# Side-chain changes in a minibinder against an Acidiferrobacter DUF493 protein

A methionine near the end of the target chain offered a flexible, nonpolar side chain for a binder to settle against. It lay on a strand of the DUF493 domain-containing protein from Acidiferrobacter, shown here as what may be a single domain.

Target sequence: MATNGHDGKAPEILTFPCTIDIKAVGKHSPRFEALVHEIVSRHIGPQDLLSCTSRESRGGNYLAITLTIRATARTQLDAIYEALSARPEVLMAL

Starting minibinder, 94 residues: QKIKSKRKLTLKEIKKDPIYKKVKKQIKKLINSPSEDKAVSRSGRNPEYNSPYSVLIWLDKKKDEFTIIEWPNDEDENEPEKAIDFLFDLLEKQ

A model of the two together, with the target as the first chain:
């Protein structure tokens, strides 16, 4: 299982397969979670979406969607982040 | 536990900043974004750098001003959630 951070040492190399959280932030809308879900689902196997949760900004005007996935390759993750970043609705992907 | 740096830079200034070599492509994407007002780029997980550091770049197109937020690798396990909270606060103030 890969970790998401380091304490100032050399950059971490992800080892696949791994469980990873993909987070996307955008304006609160009835379609935003479905959009993020659809984009990520196109790049993973049908059983590799482990969970999907959301939370709102304090003012309620923004959403953060967290998808926990089983990732099988670095190229898969690259494609996911590229697809998310290409959408103007997605203000940030982490 | 703290963000490593938070700074506001013009395009001219950001080209002189040490971060520029890491985020040049993201800056181009922000400038060319279809968003009329503001754009955000860069995930906390960047396969190009293979790095634990998270970098958030916020462009205010009306001011032609970049805000750069960096998190060090010594942040706690909730680093992505703190980045989201900072982004939420930024967006709600706008």
């Amino acid at each position: 299982m890969a970790t998401n951070g380091h304490d100032g040492k050399a950059p971490e190399i992800l080892t696949f397969p791994c469980t990873i959280d993909i987070k996307a932030v955008g304006k609160h809308s009835p379609r935003f979670e479905a959009l993020v879900h659809e984009i990520v689902s196109r790049h993973i196997g049908p059983q590799d979406l482990l969970s999907c949760t959301s939370r709102e900004s304090r003012g309620g005007n923004y959403l953060a969607i967290t998808l926990t996935i089983r990732a099988t390759a670095r190229t898969q993750l690259d494609a996911i982040y590229e697809a998310l970043s290409a959408r103007p609705e997605v203000l940030m992907a982490l | 536990q703290k963000i490593k740096s938070k700074r506001k830079l013009t395009l001219k200034e950001i080209k002189k900043d040490p971060i520029y070599k890491k985020v040049k492509k993201q800056i181009k994407k922000l400038i060319n974004s279809p968003s009329e007002d503001k754009a955000v780029s860069r995930s906390g997980r960047n396969p190009e750098y293979n790095s634990p550091y998270s970098v958030l770049i916020w462009l205010d197109k009306k001011k032609d001003e970049f805000t750069i937020i960096e998190w060090p690798n010594d942040e706690d396990e909730n680093e992505p959630e703190k980045a989201i909270d900072f982004l939420f606060d930024l967006l709600e103030k706008q």

Every structure and effect on binding below was computed, so each is a plausible estimate and none is a measurement.

In the starting model, binder V40, L56 and L87 gathered around that methionine, M92. The binder's third helix supplied most of the other contacts. Its I84 and F88 covered target V25 and A64, its E81 and D85 formed salt bridges with target R55, and its E92 reached the target loop from S57 to N61.

## Round 1: E92L

Changing E92 to leucine in the third helix made predicted binding far weaker. The glutamate had hydrogen-bonded to target S57 and N61 and to the backbone of G59 and N61. A leucine side chain cannot make such bonds, which probably explains why the variant could not be placed reliably on the target. The starting sequence remained the working design.

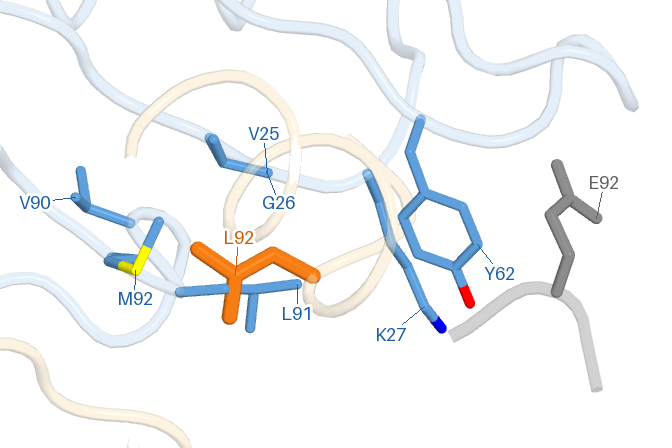
E92L is overlaid on the earlier pose with target Y62, L91 and M92, the old side chain in gray, the new in orange and target residues in blue. Dashes in these pictures mark polar contacts in a single prediction; a bond that most other predictions lack is treated as absent in the text.

## Round 2: S41Q and L56K

Together, S41Q in the second strand and L56K in the third were predicted to weaken binding. Binder S41 had lacked a lasting contact, whereas L56 had rested against target M92. No dependable arrangement emerged for the variant, and it was dropped. A charge beside methionine was a plausible cause, although the glutamine could also have contributed.

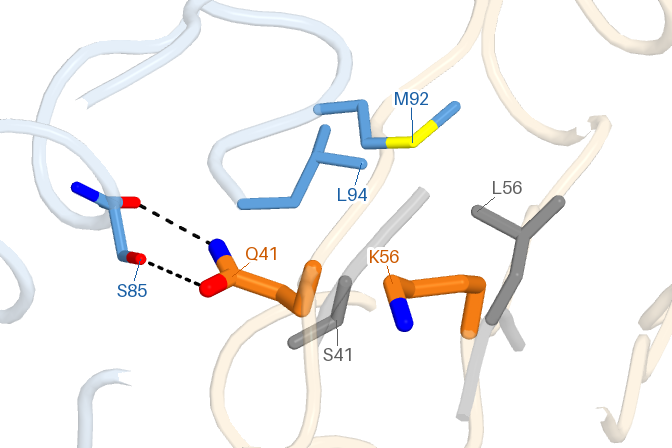
L56K and S41Q are shown with target S85, M92 and L94.

## Round 3: G44M and F88P

The loop change G44M and the helix change F88P brought a large predicted loss. Binder G44 had no regular partner, but F88 had lain across target V25, E56, S57, Y62, L63 and A64. Proline removes that broad ring and tends to disrupt helices, making it the likelier culprit. The variant's placement was uncertain, and neither change was kept.

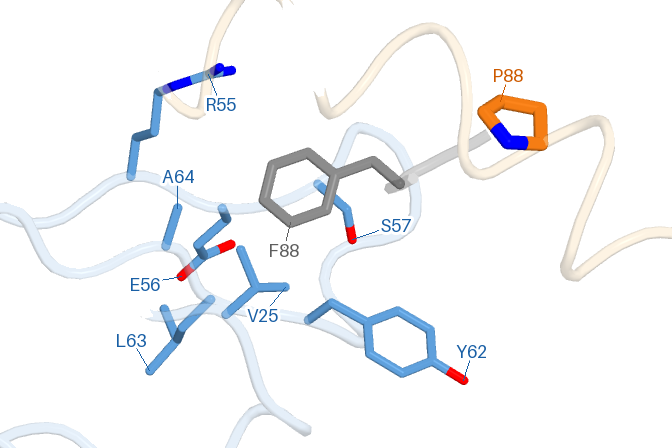
F88P is superimposed on the earlier pose among target V25, S57, Y62 and A64.

## Round 4: P52G

P52G was predicted to be neutral. This binder loop proline had touched target G5 and H6, and with glycine those contacts lapsed and the binder shifted. Contact with the start of the target chain apparently added little, and the working design stayed as it was.

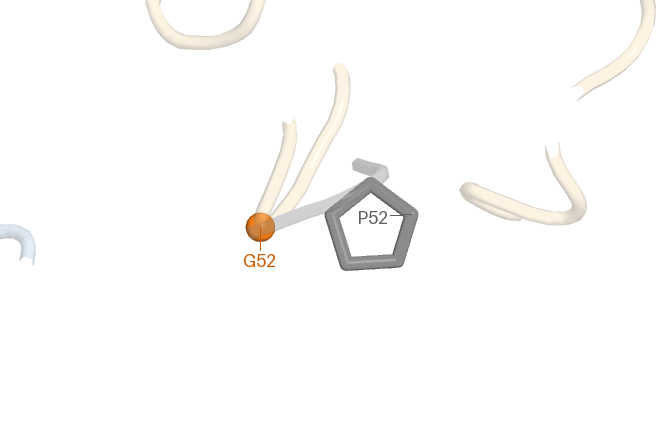
P52G is shown with the old binder overlaid on the new pose and no target residue near enough to draw.

## Round 5: S41A and E48I

With S41A in the second strand and E48I in a loop, the design was predicted to bind better. Unlike the serine, binder A41 leaned on target M92 and formed a backbone-to-backbone hydrogen bond with target L91. Binder E48 had only grazed target R74, but I48 made a backbone hydrogen bond to it and nestled among R74, L77, D78 and Y81.

The binder also moved, bringing its K29 against target P88 and into hydrogen bonds with the backbone of S85 and R87. Both new side chains seemed suited to their partly nonpolar surroundings, though their contributions could not be separated. Both entered the working design.

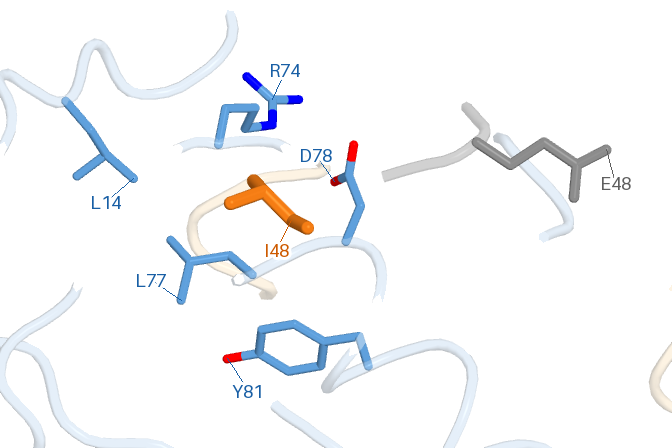
E48I appears with target L14, R74, L77, D78 and Y81, the old binder overlaid on the new pose.

## Round 6: K25F and K29G

Predicted binding was weaker after K25F and K29G, both in the second helix. Position 25 engaged the target with neither side chain. Binder K29, however, had touched target P88 and bonded to the backbone of S85, R87 and V90, as lysine's amino group readily does with carbonyl oxygens. Glycine offered nothing equivalent, and binder I48 lost its bond to target R74 as the pose changed. These losses may explain the result, and the pair was discarded.

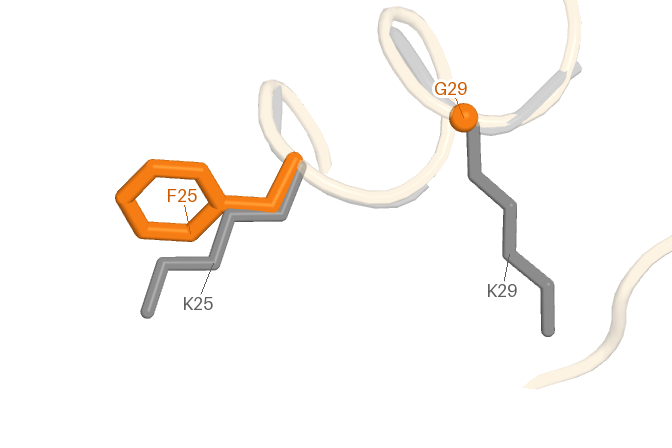
K29G and K25F are shown with the old binder on the new pose and no target residue within drawing range.

## Round 7: P47N and I84W

Combining P47N in a loop with I84W in the third helix was predicted to be strongly deleterious. Binder position 47 traded target Y81 for I20 and the backbone of D21. W84 met the same target residues as isoleucine had: K23, V25, A64 and L94. Yet the binder shifted, losing the backbone bond from its A41 to target L91 and the contact of its P80 with target K23. The bulky tryptophan may have wedged the surfaces apart, but it was not tested alone. Neither change was retained.

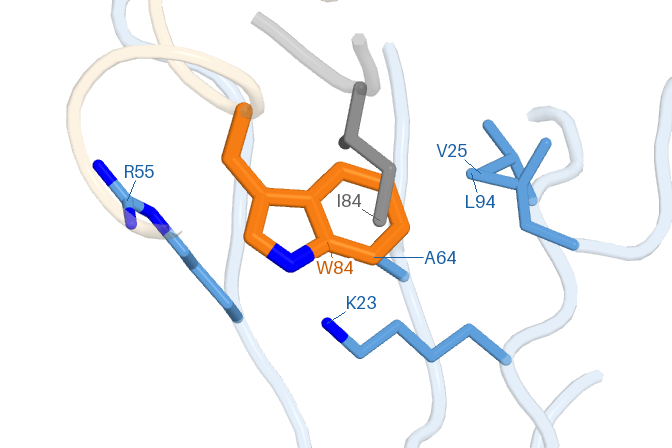
I84W is shown among target K23, V25, R55, A64 and L94.

## Round 8: I48N and P52I

The loop changes I48N and P52I gave a predicted loss. Binder N48 left the target patch around L77 and Y81 and merely brushed P11, while I52 lost the proline's contact with target D7. In the altered pose, binder K29 also let go of target R87, P88 and V90. A polar asparagine may have been less able to hold the loop in place, though P52I could share the blame. The working design was unchanged.

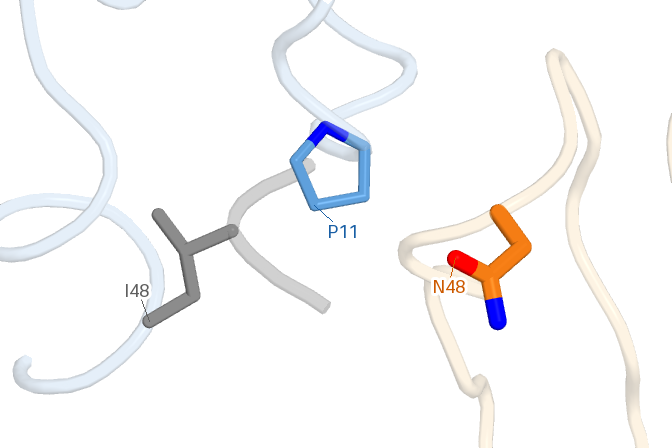
I48N appears beside target P11, with the old binder superimposed on the new pose.

## Round 9: V40M

On its own, V40M in the second strand was predicted to weaken binding. The valine had made only glancing contact with target L91. Methionine reached target M92, and binder R42 gained contacts with target M92 and L94, but the accompanying movement pulled binder K29 from target R87, P88 and V90. The new packing apparently did not repay the rearrangement, so valine stayed.

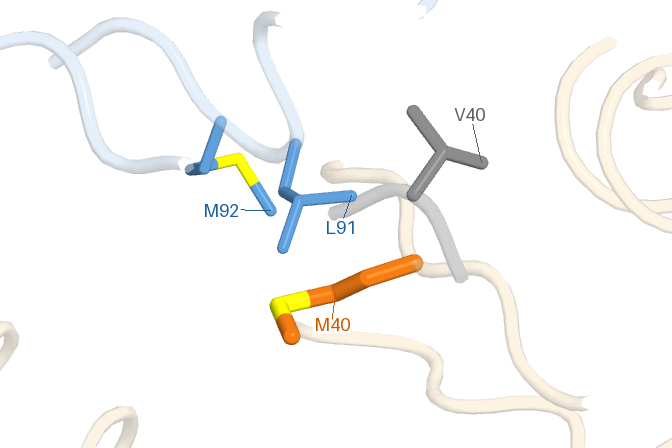
V40M is shown next to target L91 and M92.

## Round 10: S51T and P52I

A variant carrying S51T and P52I was predicted to bind far worse. In the binder loop, P52 had rested on target D7 and S51 had skimmed it; afterward, no trustworthy complex was obtained. Such modest contacts did not explain so large a loss. Adjacent beta-branched residues might have strained the loop, and the pair was set aside.

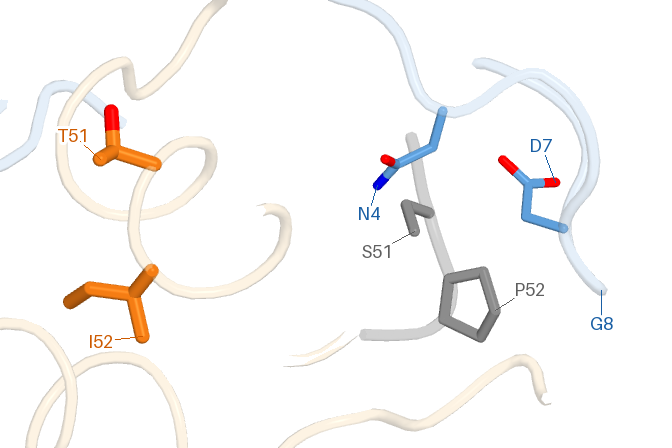
S51T and P52I are overlaid on the earlier pose near target N4, D7 and G8.

## Round 11: K25Y and S43G

Predicted binding hardly changed with K25Y in the second helix and S43G in a loop. Binder Y25 gained faint contact with target S85 and A86, while G43 gave up the serine's contacts with target M92 and L94. Binder K29 also lost its bonds to target R87 and V90, which cautioned against attributing earlier losses to those bonds alone. Neither change was adopted.

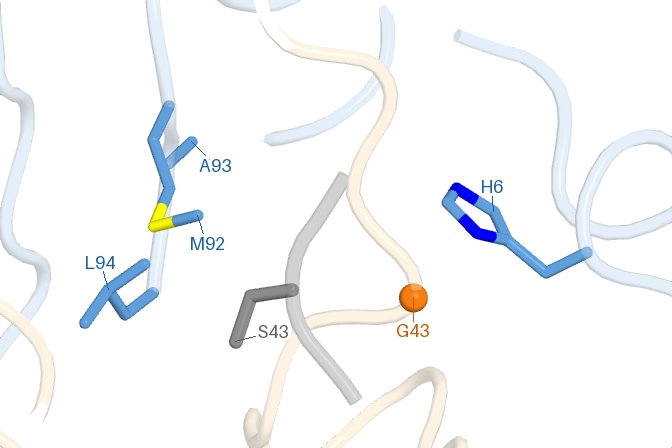
S43G is shown with target H6, M92, A93 and L94.

## Round 12: D37N

D37N, in the second strand, produced a large predicted gain. The aspartate had made no persistent contact and the asparagine only brushed target L91, so direct contact explained little. The binder, however, repositioned. Its K38 now hydrogen-bonded to the backbone of target S85, R87 and V90, while its K29 withdrew from target S85, R87 and P88. Removing a neighboring negative charge may have freed K38 to engage those carbonyls. D37N joined S41A and E48I in the working design.

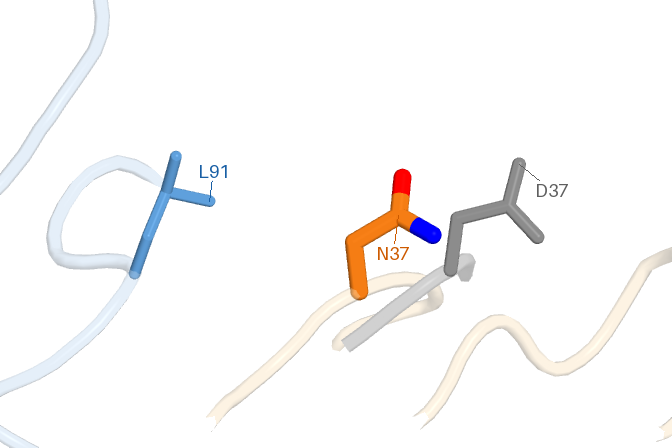
D37N appears beside target L91, with the old binder overlaid on the new pose.

## Round 13: P52T and F88Y

Pairing P52T with F88Y was predicted to be neutral. Binder loop position 52 now had no stable partner as either proline or threonine. In the helix, Y88 preserved most of the phenylalanine's packing and added hydrogen bonds to the backbone of target R55 and A64. These brought no evident advantage, and the pair was not carried forward.

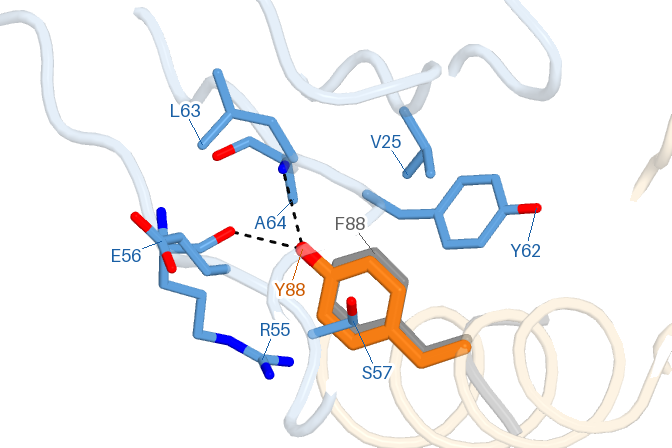
F88Y is shown among target V25, R55, Y62 and A64.

## Round 14: L56W

Predicted binding became much weaker with L56W in the third strand. Leucine and tryptophan both lay against target M92, so the contacts alone gave no explanation. The binder did shift, suggesting that the large, rigid ring fitted poorly in the space leucine had occupied. L56 was retained.

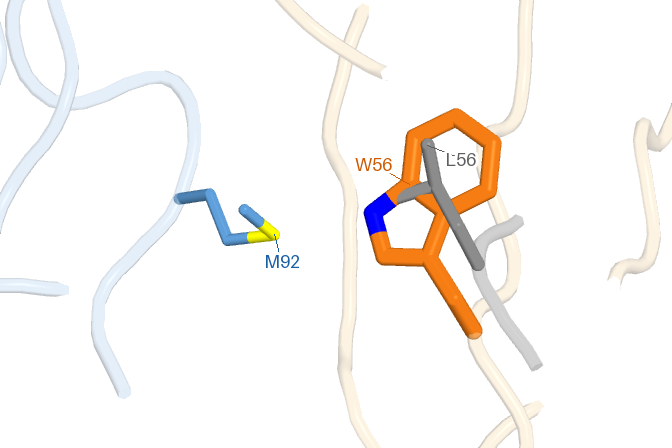
L56W is shown against target M92.

## Round 15: I48E and P52E

Placing glutamates in the binder loop, through I48E and P52E, left predicted binding about the same. In the working design, I48 had already left the patch around target Y81 and only grazed E12, and P52 was disengaged. Neither glutamate found a lasting partner. Any value of isoleucine at 48 therefore seemed to depend on the earlier pose. The working design kept I48 and P52.

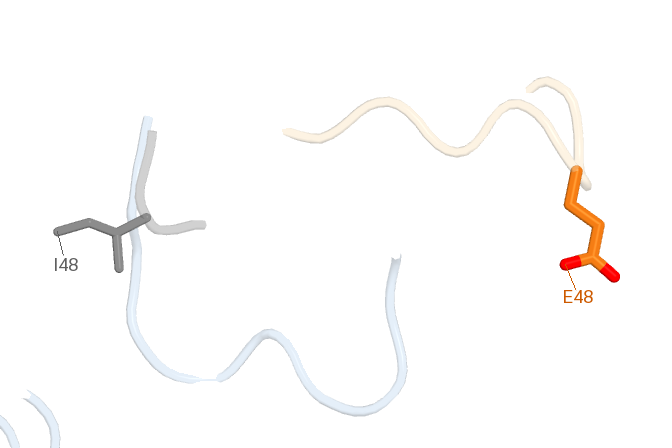
I48E is shown with the old binder on the new pose and no target residue close enough to include.

## Round 16: L87W

L87W in the third helix was predicted to weaken binding greatly. The leucine had bridged target V25 and M92, whereas tryptophan kept only M92. As the binder moved, its L91 gained a backbone hydrogen bond to target Y62, but its W58 parted from target L91. The larger ring probably crowded a closely fitted nonpolar junction, and the change was rejected.

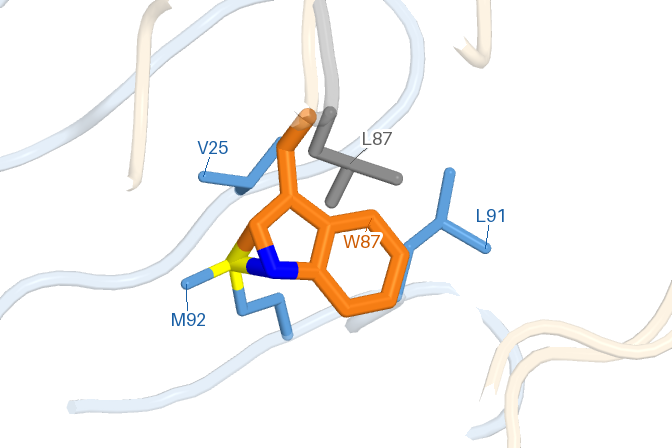
L87W is shown with target V25, L91 and M92.

## Round 17: F88Y

Tested alone, F88Y made no appreciable difference to predicted binding. Like the phenylalanine, the tyrosine covered target V25, E56, S57, Y62 and L63, and it again bonded to the backbone of R55 and A64. Those bonds may only have repaid the cost of taking its hydroxyl out of water. F88 stayed.

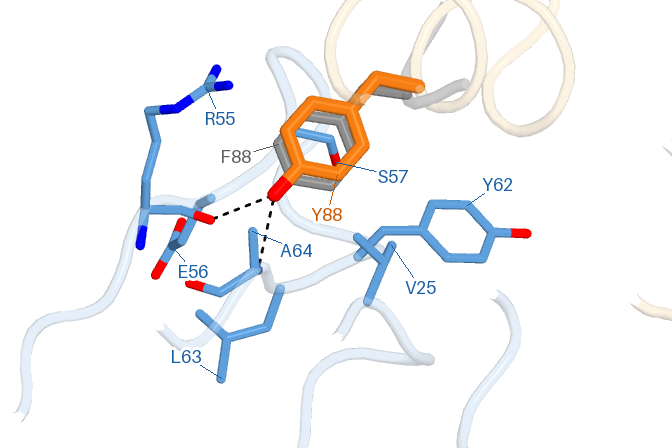
F88Y appears with target V25, R55, E56, S57, Y62, L63 and A64.

## The final design

The best design was the one from round 12. It carried D37N, S41A and E48I and was predicted to bind far better than the start.

Final sequence: QKIKSKRKLTLKEIKKDPIYKKVKKQIKKLINSPSENKAVARSGRNPIYNSPYSVLIWLDKKKDEFTIIEWPNDEDENEPEKAIDFLFDLLEKQ

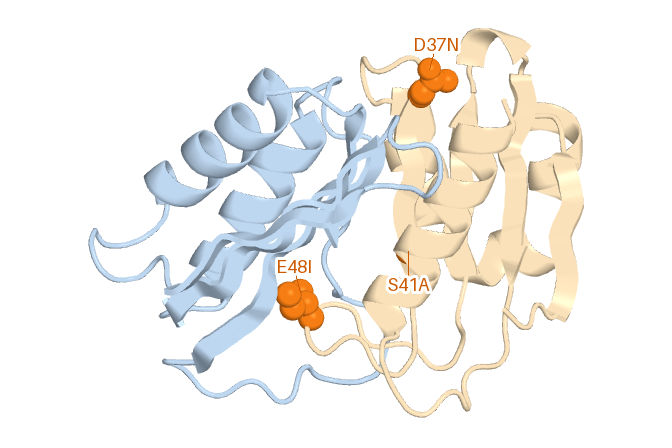
The whole final complex is shown with the target in pale blue, the binder in pale orange and side chains that differ from the start as orange spheres.

## What this target wants from a binder

The predictions favored a helix with a closely fitted nonpolar face and acidic edges. Binder I84 and L87 supplied medium-sized aliphatic groups around target V25, and position 88 accepted either phenylalanine or tyrosine. Binder E81 paired with target K23 and R55, and D85 with R55, although neither acid was varied. At binder position 92, glutamate's hydrogen bonding to the target loop from S57 to N61 was strongly preferred to a leucine.

Around target L91 and M92, the favored arrangement combined a backbone hydrogen bond from binder A39 with packing from L56 and W58. It also had neutral asparagine at binder position 37, beside a K38 that reached the backbone of target S85, R87 and V90. Binder loop positions 48 and 52 tolerated polar replacements in the final pose, although both earlier variants containing P52I were predicted to bind worse.

The predictions argued most clearly against tryptophan at binder positions 56 and 87 and leucine at 92. Methionine at 40 was also disfavored, as were tryptophan at 84, lysine at 56 and proline at 88, these last on the evidence of paired changes only. Across the nonpolar center of this site, the models favored fit over added bulk.